Biochemist: The target is the chaperone NapD from Rhodospirillales: MPRAPEVHISSLVIQHSPDRTEAVREAANAVAGLEWCASENGKAVVTLVTASAAEVVDRIAQLNAVPGVHTTTMVYHHYEPADAIDAA

The starting minibinder is: MEKLLKELGAEASIKKIGNRTLIPILLRKKGNLYLIEIVIKPSKKKEKPVTFKLNRLKKDGSFKTKTIEVYSDSEEAIEKALKEIIKIFLNQ

The predicted pose of the binder on its target:
């Protein structure tokens, strides 16, 4: 794979059992590049910063493995390659 | 902005990542959960520096999404647009 610096910026919604919110938050915050933004009644919004699209997939798989998580859905994705400051 | 979000019971974060600012806002109205994501982009060659992505998070796990664009990145314009968008949700 090319070694050009890349930034993949994603927003994800995690749908999970509402009584698992604290445990899911702690597990999500342990995921590399992920920040917890907001949650309500079994739905959480997080941002994810990775170096590739493949890493986004890997991080989603990590989240889906957390007990109580039902789905993880990408609701925003933006990619900035090294040779383009504003690729959007 | 903070006063409006507090009055609505909304939870929000400001995330500055790369050349963009993301403000995900999670709010509940009349049994529906909404994600309103404000994306503020660099304004050089772009005619639309601010995008609102509205997601209604349905109980069956699906999403309904709408995009609204704002042609000013001032805090006042963004807050005015947010107020108008929230009024639209209240009328549904």
């Amino acid at each position: 794979m090319p070694r050009a610096p890349e930034v993949h910026i994603s927003s994800l919604v995690i749908q999970h059992s509402p009584d698992r919110t604290e445990a899911v938050r702690e597990a999500a915050n342990a995921v590399a590049g992920l920040e917890w933004c907001a949650s309500e009644n079994g739905k959480a919004v997080v941002t994810l910063v990775t170096a590739s699209a493949a890493e986004v997939v890997d991080r989603i798989a990590q989240l889906n493995a957390v007990p109580g998580v039902h789905t993880t859905t990408m609701v925003y994705h933006h990619y900035e390659p090294a040779d383009a400051i504003d690729a959007a | 902005m903070e006063k409006l979000l507090k009055e609505l019971g909304a939870e929000a974060s400001i995330k500055k990542i790369g050349n963009r600012t993301l403000i995900p806002i999670l709010l509940r109205k009349k049994g529906n959960l909404y994600l309103i994501e404000i994306v503020i982009k660099p304004s050089k060659k772009k005619e639309k520096p601010v995008t609102f992505k509205l997601n209604r998070l349905k109980k069956d796990g699906s999403f309904k999404t709408k995009t609204i664009e704002v042609y000013s990145d001032s805090e006042e314009a963004i807050e005015k647009a947010l107020k108008e968008i929230i009024k639209i949700f209240l009328n549904q």

Structural biologist: All the structures and binding outcomes here are computed predictions, not measurements.

Biochemist: Would p.Arg20Lys in the binder make predicted binding worse or better?

Structural biologist: Far worse than the starting design, which is our reference. Binder Arg20 lies against target Ile9 and His78 and hydrogen bonds to Tyr76 and His78. With lysine, the binder cannot be placed reliably on NapD. Lysine keeps the positive charge, so charge alone is apparently not what this position supplies.

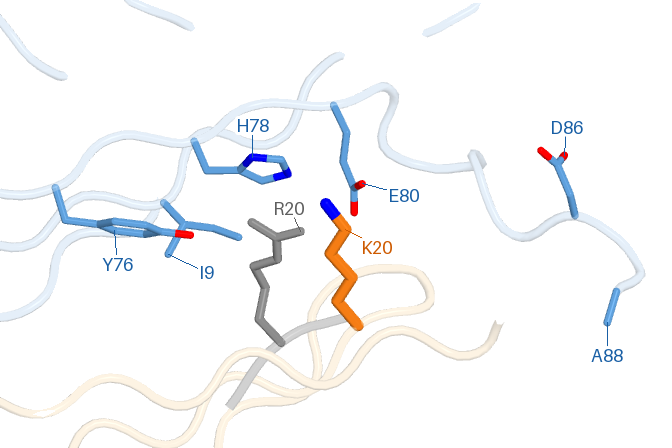
The binder swap p.Arg20Lys, with the old side chain gray, the new one orange, and target residues including Ile9, Tyr76 and His78 blue. Each close-up shows one of several predicted models, with close polar atoms joined by dashes; the description keeps to bonds found in a majority of the models.

Biochemist: Is p.Lys15Met a neutral change as far as predicted binding goes?

Structural biologist: No, it's highly detrimental. Lys15, on the binder's first strand, forms a salt bridge with target Glu35 and touches Cys37. The variant has no dependable bound arrangement. Methionine has a similar reach but no charge, which suggests that the salt bridge matters.

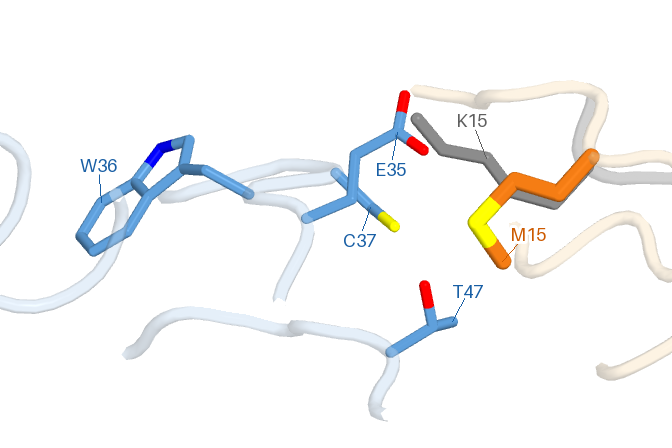
The swap p.Lys15Met beside target Glu35, Cys37 and Thr47.

Biochemist: Does the p.Leu26Val variant show enhanced predicted affinity over the reference?

Structural biologist: No, diminished. Leu26, on the binder's second strand, covers target Ala38, Ser39 and Val45, and with valine the docking becomes uncertain. Valine is still hydrophobic, but may be too short to span that patch.

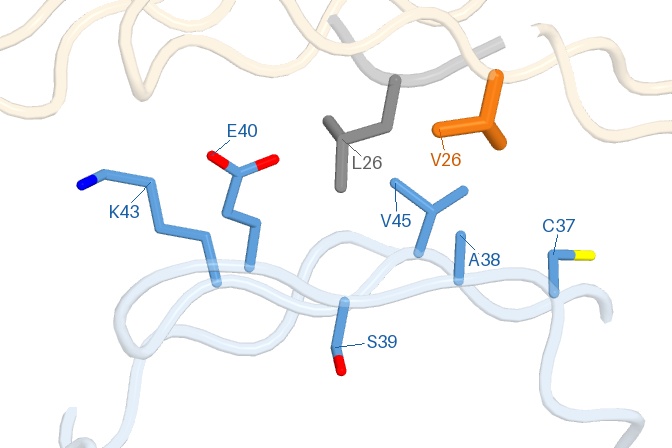
The swap p.Leu26Val near target Ala38, Ser39 and Val45.

Biochemist: Is the p.Asn19Lys variant expected to be a stronger binder than the reference?

Structural biologist: No, weaker. Asn19, in a binder loop, hydrogen bonds to target Glu80, whereas lysine reaches toward target Ile85 and Asp86. Among other shifts, binder Arg20 gains a salt bridge to target Glu80 but loses its hydrogen bond to Tyr76. The new contacts seem not to repay the lost ones.

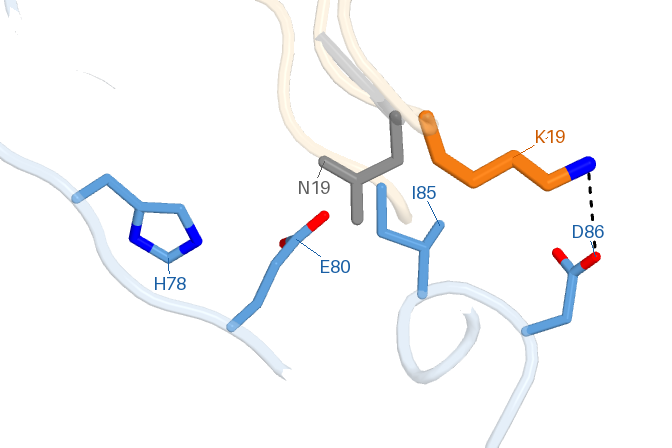
The swap p.Asn19Lys with target Glu80, Ile85 and Asp86.

Biochemist: Would p.Arg28Tyr/p.Leu57His make modelled binding worse or better?

Structural biologist: Worse. On the binder's second strand, Tyr28 still touches target Glu40 but cannot form arginine's salt bridge with it. On the fourth, Leu57 rests against target Lys43, while histidine only grazes Lys43 and Thr73. Either loss could be responsible, since the swaps come together.

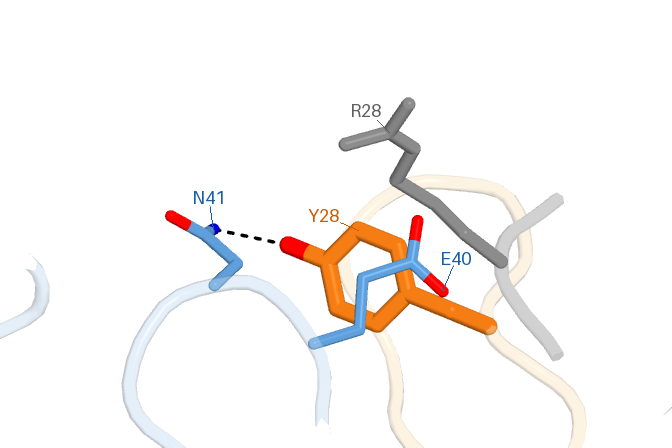
The swap p.Arg28Tyr beside target Glu40 and Asn41.

Biochemist: Is p.Phe63Ile neutral for predicted binding?

Structural biologist: No, it's beneficial, and this variant becomes the reference. On the binder's fifth strand, either side chain meets target Val13, Thr73 and Val75. Binder Leu57 now also reaches target Val13, although binder Ser13 and Pro24 lose some packing. The smaller, branched isoleucine may let this hydrophobic cluster fit together more closely.

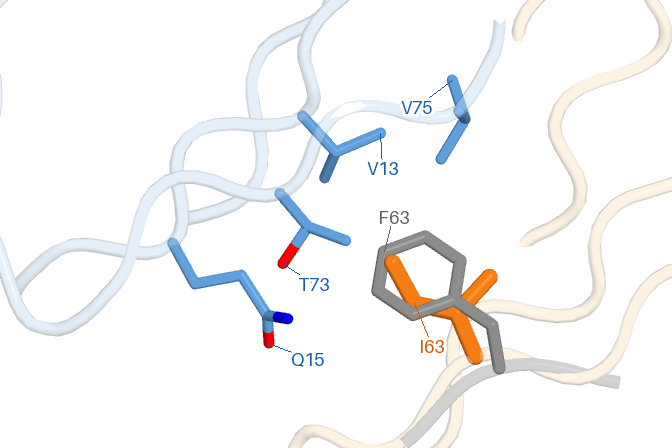
The swap p.Phe63Ile against target Val13, Thr73 and Val75.

Biochemist: Does p.Leu57Val enhance computed affinity over that new reference?

Structural biologist: No, it greatly diminishes it. Binder Val57 keeps the contact with target Lys43 but falls short of Val13. Farther off, binder Glu11 loses its hydrogen bond to the backbone of target Ser39. I infer that leucine's extra length helps seat the binder.

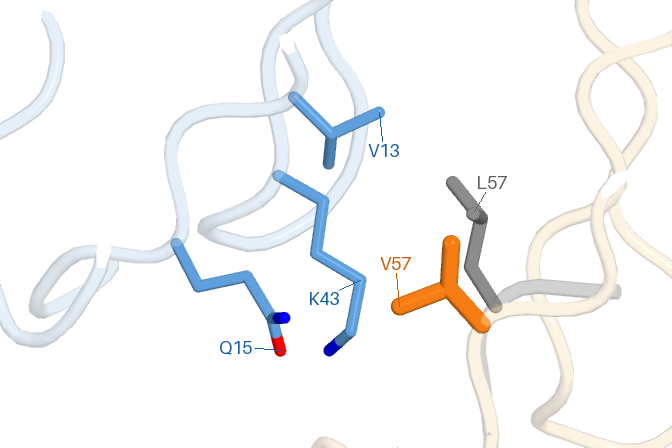
The swap p.Leu57Val near target Val13, Gln15 and Lys43.

Biochemist: Is the p.Glu37Trp variant predicted to bind more strongly than the reference?

Structural biologist: No, far more weakly. Glu37, on the binder's third strand, hydrogen bonds to target Ser11. Tryptophan does too, and also presses against target Ser11 and Thr47. But binder Glu11, Asn19 and Arg20 lose hydrogen bonds to target Ser39, Glu80 and Tyr76, respectively. The bulky ring may gain local contact by displacing the rest of the interface.

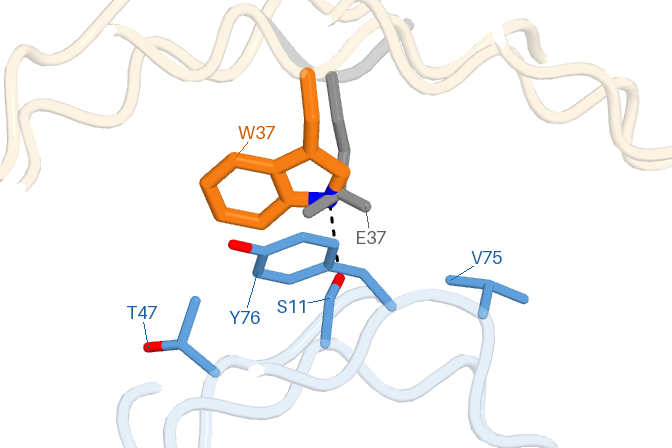
The swap p.Glu37Trp with target Ser11, Thr47, Val75 and Tyr76.

Biochemist: Would p.Arg20Met worsen or improve predicted binding?

Structural biologist: Neither, so the reference keeps Arg20. Methionine gives up the hydrogen bonds to target Tyr76 and His78 but lies against both rings and Ile9. Elsewhere, binder Lys41 gains a hydrogen bond to target His78, while binder Asn19 and Leu22 lose contacts. Nonpolar packing can apparently stand in for arginine's bonds here, which lysine, with its charged tip, may do less well.

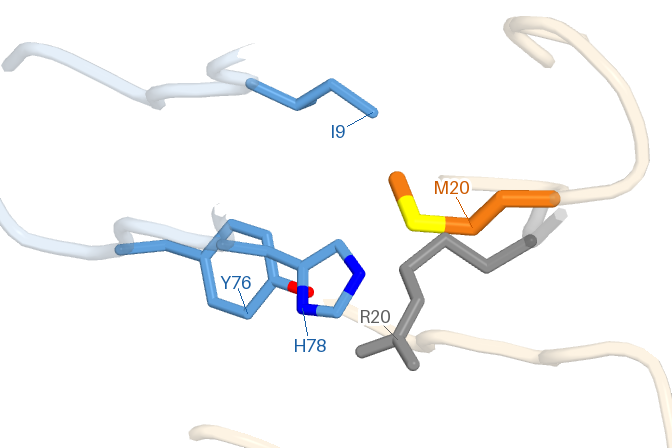
The swap p.Arg20Met among target Ile9, Tyr76 and His78.

Biochemist: Is p.Lys15Ala/p.Asn19Leu a neutral change for modelled binding?

Structural biologist: No, it's severely detrimental, and no convincing complex emerges. Alanine cannot make binder Lys15's salt bridge to target Glu35, and leucine lacks the amide that binder Asn19 offers target Glu80. The earlier methionine swap suggests that losing Lys15 could be enough, but this pair doesn't separate the effects.

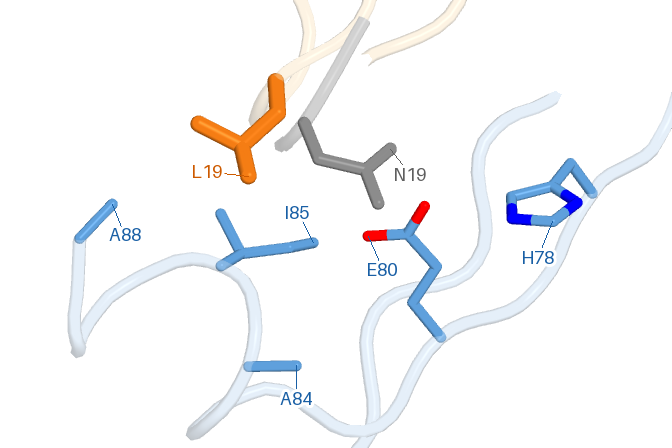
The swap p.Asn19Leu near target His78, Glu80 and Ile85.

Biochemist: Does the p.Lys15Gly/p.Ile17Met variant show enhanced predicted affinity?

Structural biologist: No, sharply diminished, again without a reliable placement. Both swaps sit on the binder's first strand, where Lys15 pairs with target Glu35 and Ile17 contacts target Ile9 and Val49. Glycine removes the charge and may also loosen the strand. Methionine's own effect remains unknown.

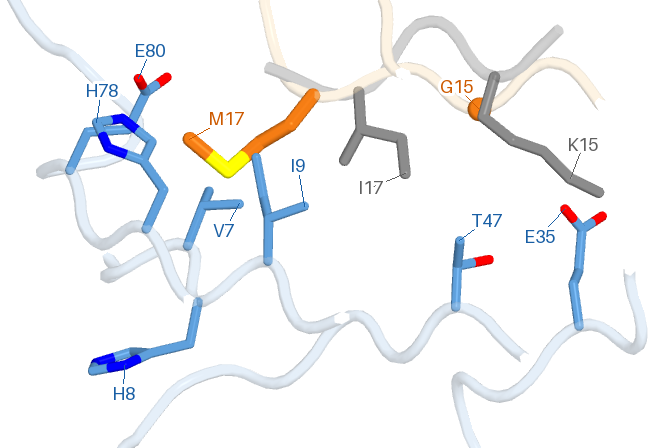
The p.Lys15Gly/p.Ile17Met variant laid onto the reference's pose, near target Ile9, Glu35 and Thr47.

Biochemist: Is p.Lys15Ser alone expected to give a stronger binder?

Structural biologist: No, a much weaker one. Binder Ser15 only brushes target Glu35, Cys37 and Thr47, and the salt bridge is gone. Neither a small polar side chain nor a long nonpolar one replaces lysine, so the site probably needs a positive charge that reaches target Glu35.

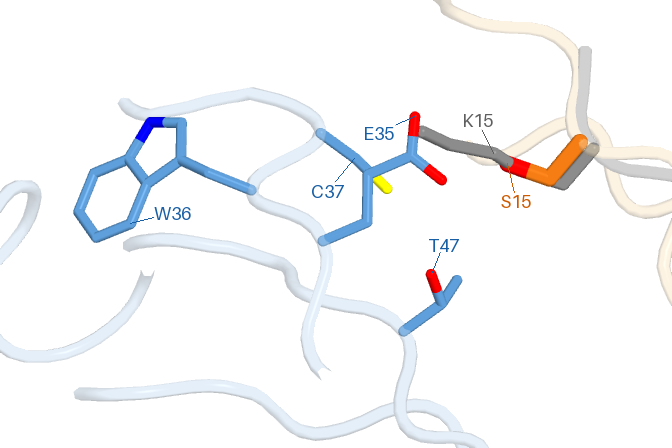
The swap p.Lys15Ser beside target Glu35, Cys37 and Thr47.

Biochemist: Would p.Asn19Ser make computed binding worse or better?

Structural biologist: Better, so Ser19 joins Ile63 in the reference. Like asparagine, serine hydrogen bonds to target Glu80, and the backbone hydrogen bond persists too; only asparagine's packing against that residue disappears. A smaller polar group may sit more easily in the loop, but the contacts don't explain the gain.

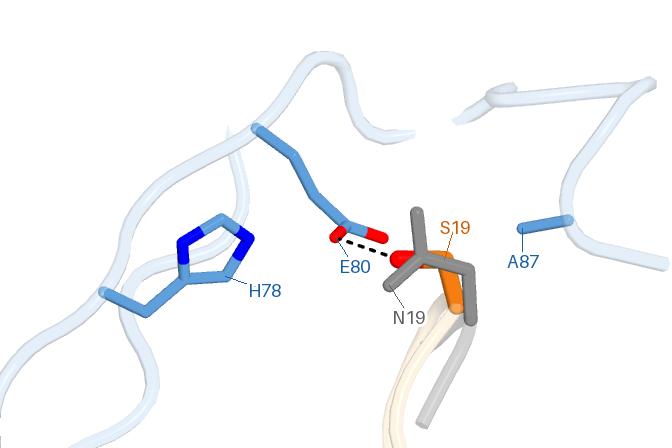
The swap p.Asn19Ser with target His78, Glu80 and Ala87.

Biochemist: Is p.Ile17Arg/p.Ile63Arg neutral as far as predicted binding goes?

Structural biologist: No, it's very detrimental. Binder Arg17 retains the contacts with target Ile9 and Val49, adding a salt bridge to Glu35 and a hydrogen bond to Thr47. Binder Arg63, however, loses target Val13 and Thr73 and keeps only Val75. A charge on that largely nonpolar patch is a plausible cause, though neither swap is isolated.

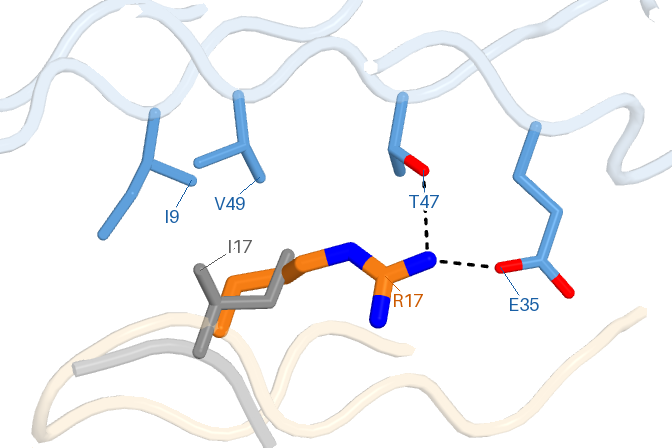
The swap p.Ile17Arg among target Ile9, Glu35, Thr47 and Val49.

Biochemist: Does p.Ile63Phe enhance modelled affinity over the reference?

Structural biologist: No, it diminishes it. The restored phenylalanine still meets target Val13, Thr73 and Val75, but binder Leu57 loses its contact with target Val13. This mirrors the forward swap and supports the idea that isoleucine helps by leaving room for its neighbour.

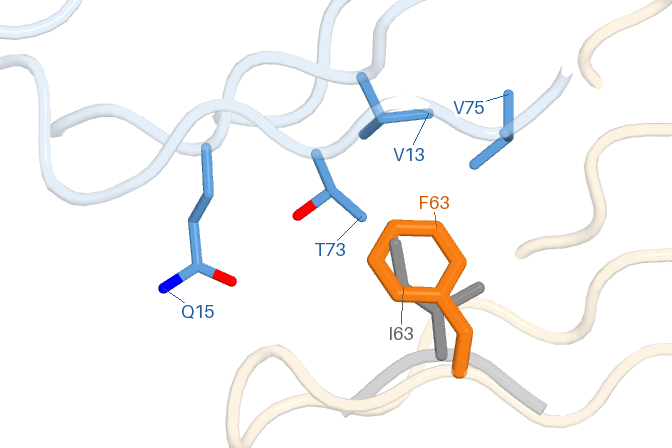
The swap p.Ile63Phe against target Val13, Thr73 and Val75.

Biochemist: Is the p.Glu11Lys/p.Ile17Ala variant predicted to be a stronger binder?

Structural biologist: Yes, stronger, and both swaps enter the reference. On the first strand, binder Glu11 merely touches target Ala38, whereas lysine forms a salt bridge with target Glu40 and hydrogen bonds to the Ser39 backbone. Binder Ala17 keeps target Ile9 but gives up Val49. Binder Ser13 also regains its hold on target Cys37, and binder Pro24 on target Val45. Better charge matching, a closer fit allowed by alanine, or both could account for the gain.

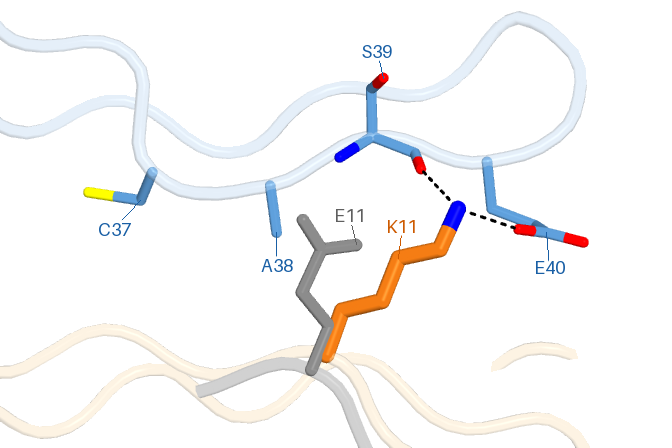
The swap p.Glu11Lys beside target Ala38, Ser39 and Glu40.

Biochemist: Would p.Leu22Asp make expected binding worse or better?

Structural biologist: Far worse, with no trustworthy bound position. Leu22, on the binder's second strand, nestles against target Ile9 and Tyr76. Aspartate is shorter and charged, and taking it out of water to face those side chains is probably costly.

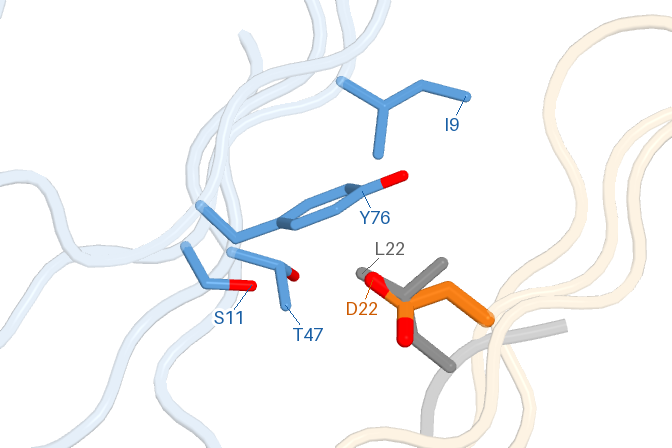
The swap p.Leu22Asp near target Ile9, Ser11 and Tyr76.

Biochemist: Is p.Lys64Glu a neutral change for predicted binding?

Structural biologist: Yes, about neutral, and the reference keeps Lys64. Although this position follows Ile63 on the binder's fifth strand, neither side chain makes lasting contact with the target. Adjacent strand residues usually point opposite ways, which may be why even a charge reversal is tolerated.

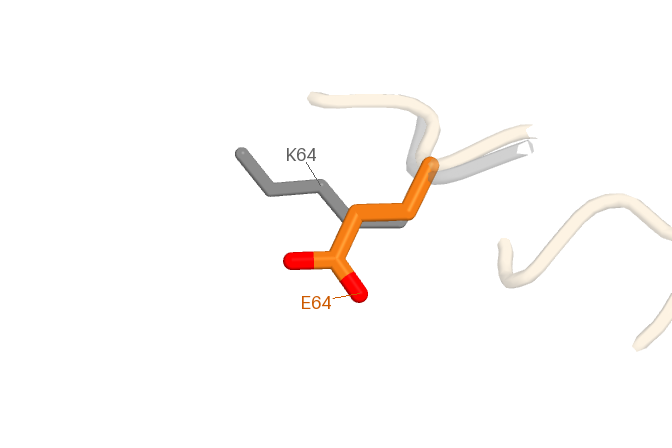
The swap p.Lys64Glu, with no target residue near enough to draw.

Biochemist: Does the p.Ile63Met variant show enhanced computed affinity?

Structural biologist: No, diminished. Methionine touches target Val13, Thr73 and Val75 just as isoleucine does, so the contacts leave the drop unexplained. Its more flexible chain may cost more to hold in place.

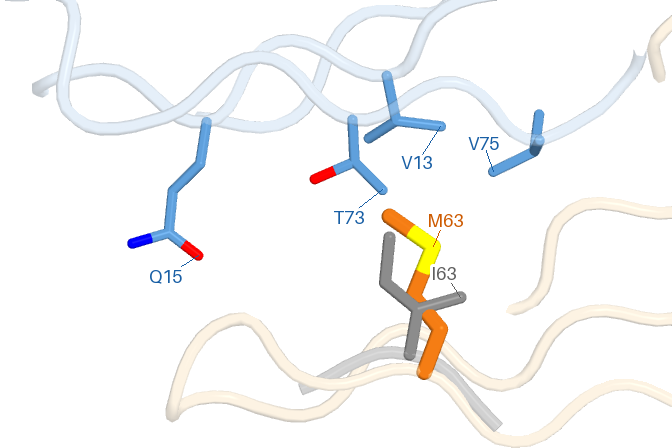
The swap p.Ile63Met against target Val13, Thr73 and Val75.

Biochemist: Which design comes out best overall?

Structural biologist: The one carrying p.Glu11Lys/p.Ile17Ala/p.Asn19Ser/p.Phe63Ile. It is predicted to bind far better than the starting design, and its interface is modelled with confidence.

Its sequence is: MEKLLKELGAKASIKKAGSRTLIPILLRKKGNLYLIEIVIKPSKKKEKPVTFKLNRLKKDGSIKTKTIEVYSDSEEAIEKALKEIIKIFLNQ

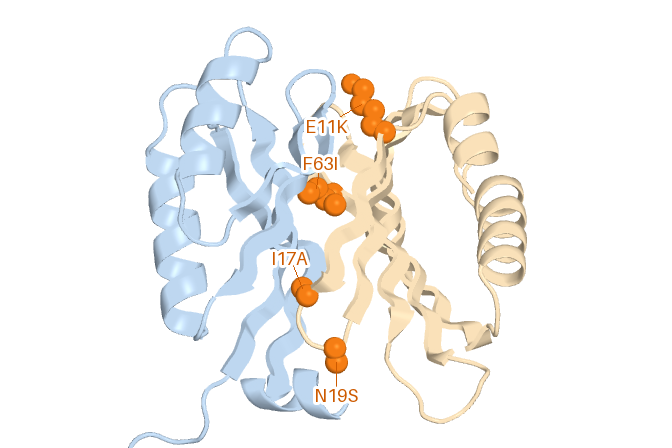
The whole final complex, with the target pale blue, the binder pale orange, and side chains that differ from the start as orange spheres.

Biochemist: What does this target want from a binder?

Structural biologist: The predictions favor well-fitted hydrophobic side chains across NapD's strands. Binder position 63 prefers isoleucine to phenylalanine or methionine against target Val13, Thr73 and Val75. Leucine suits binder position 57, facing target Val13 and Lys43; position 22, facing target Ile9 and Tyr76; and position 26, facing target Ala38 and Ser39.

Among polar contacts, they most clearly favor binder Lys15 opposite target Glu35. A small hydrogen-bonding residue, serine, suits binder position 19 beside target Glu80. Binder position 20 accepts arginine or methionine against target Tyr76 and His78. Binder Lys11, near target Glu40, and binder Ala17 are favored as a pair, with their separate contributions unknown.

The predictions argue against removing the binder's charge at 15, shortening the leucines at 26 or 57 to valine, or placing lysine at 19 or 20, aspartate at 22 or tryptophan at 37. They also discourage adding contacts at one position at the expense of the fit elsewhere.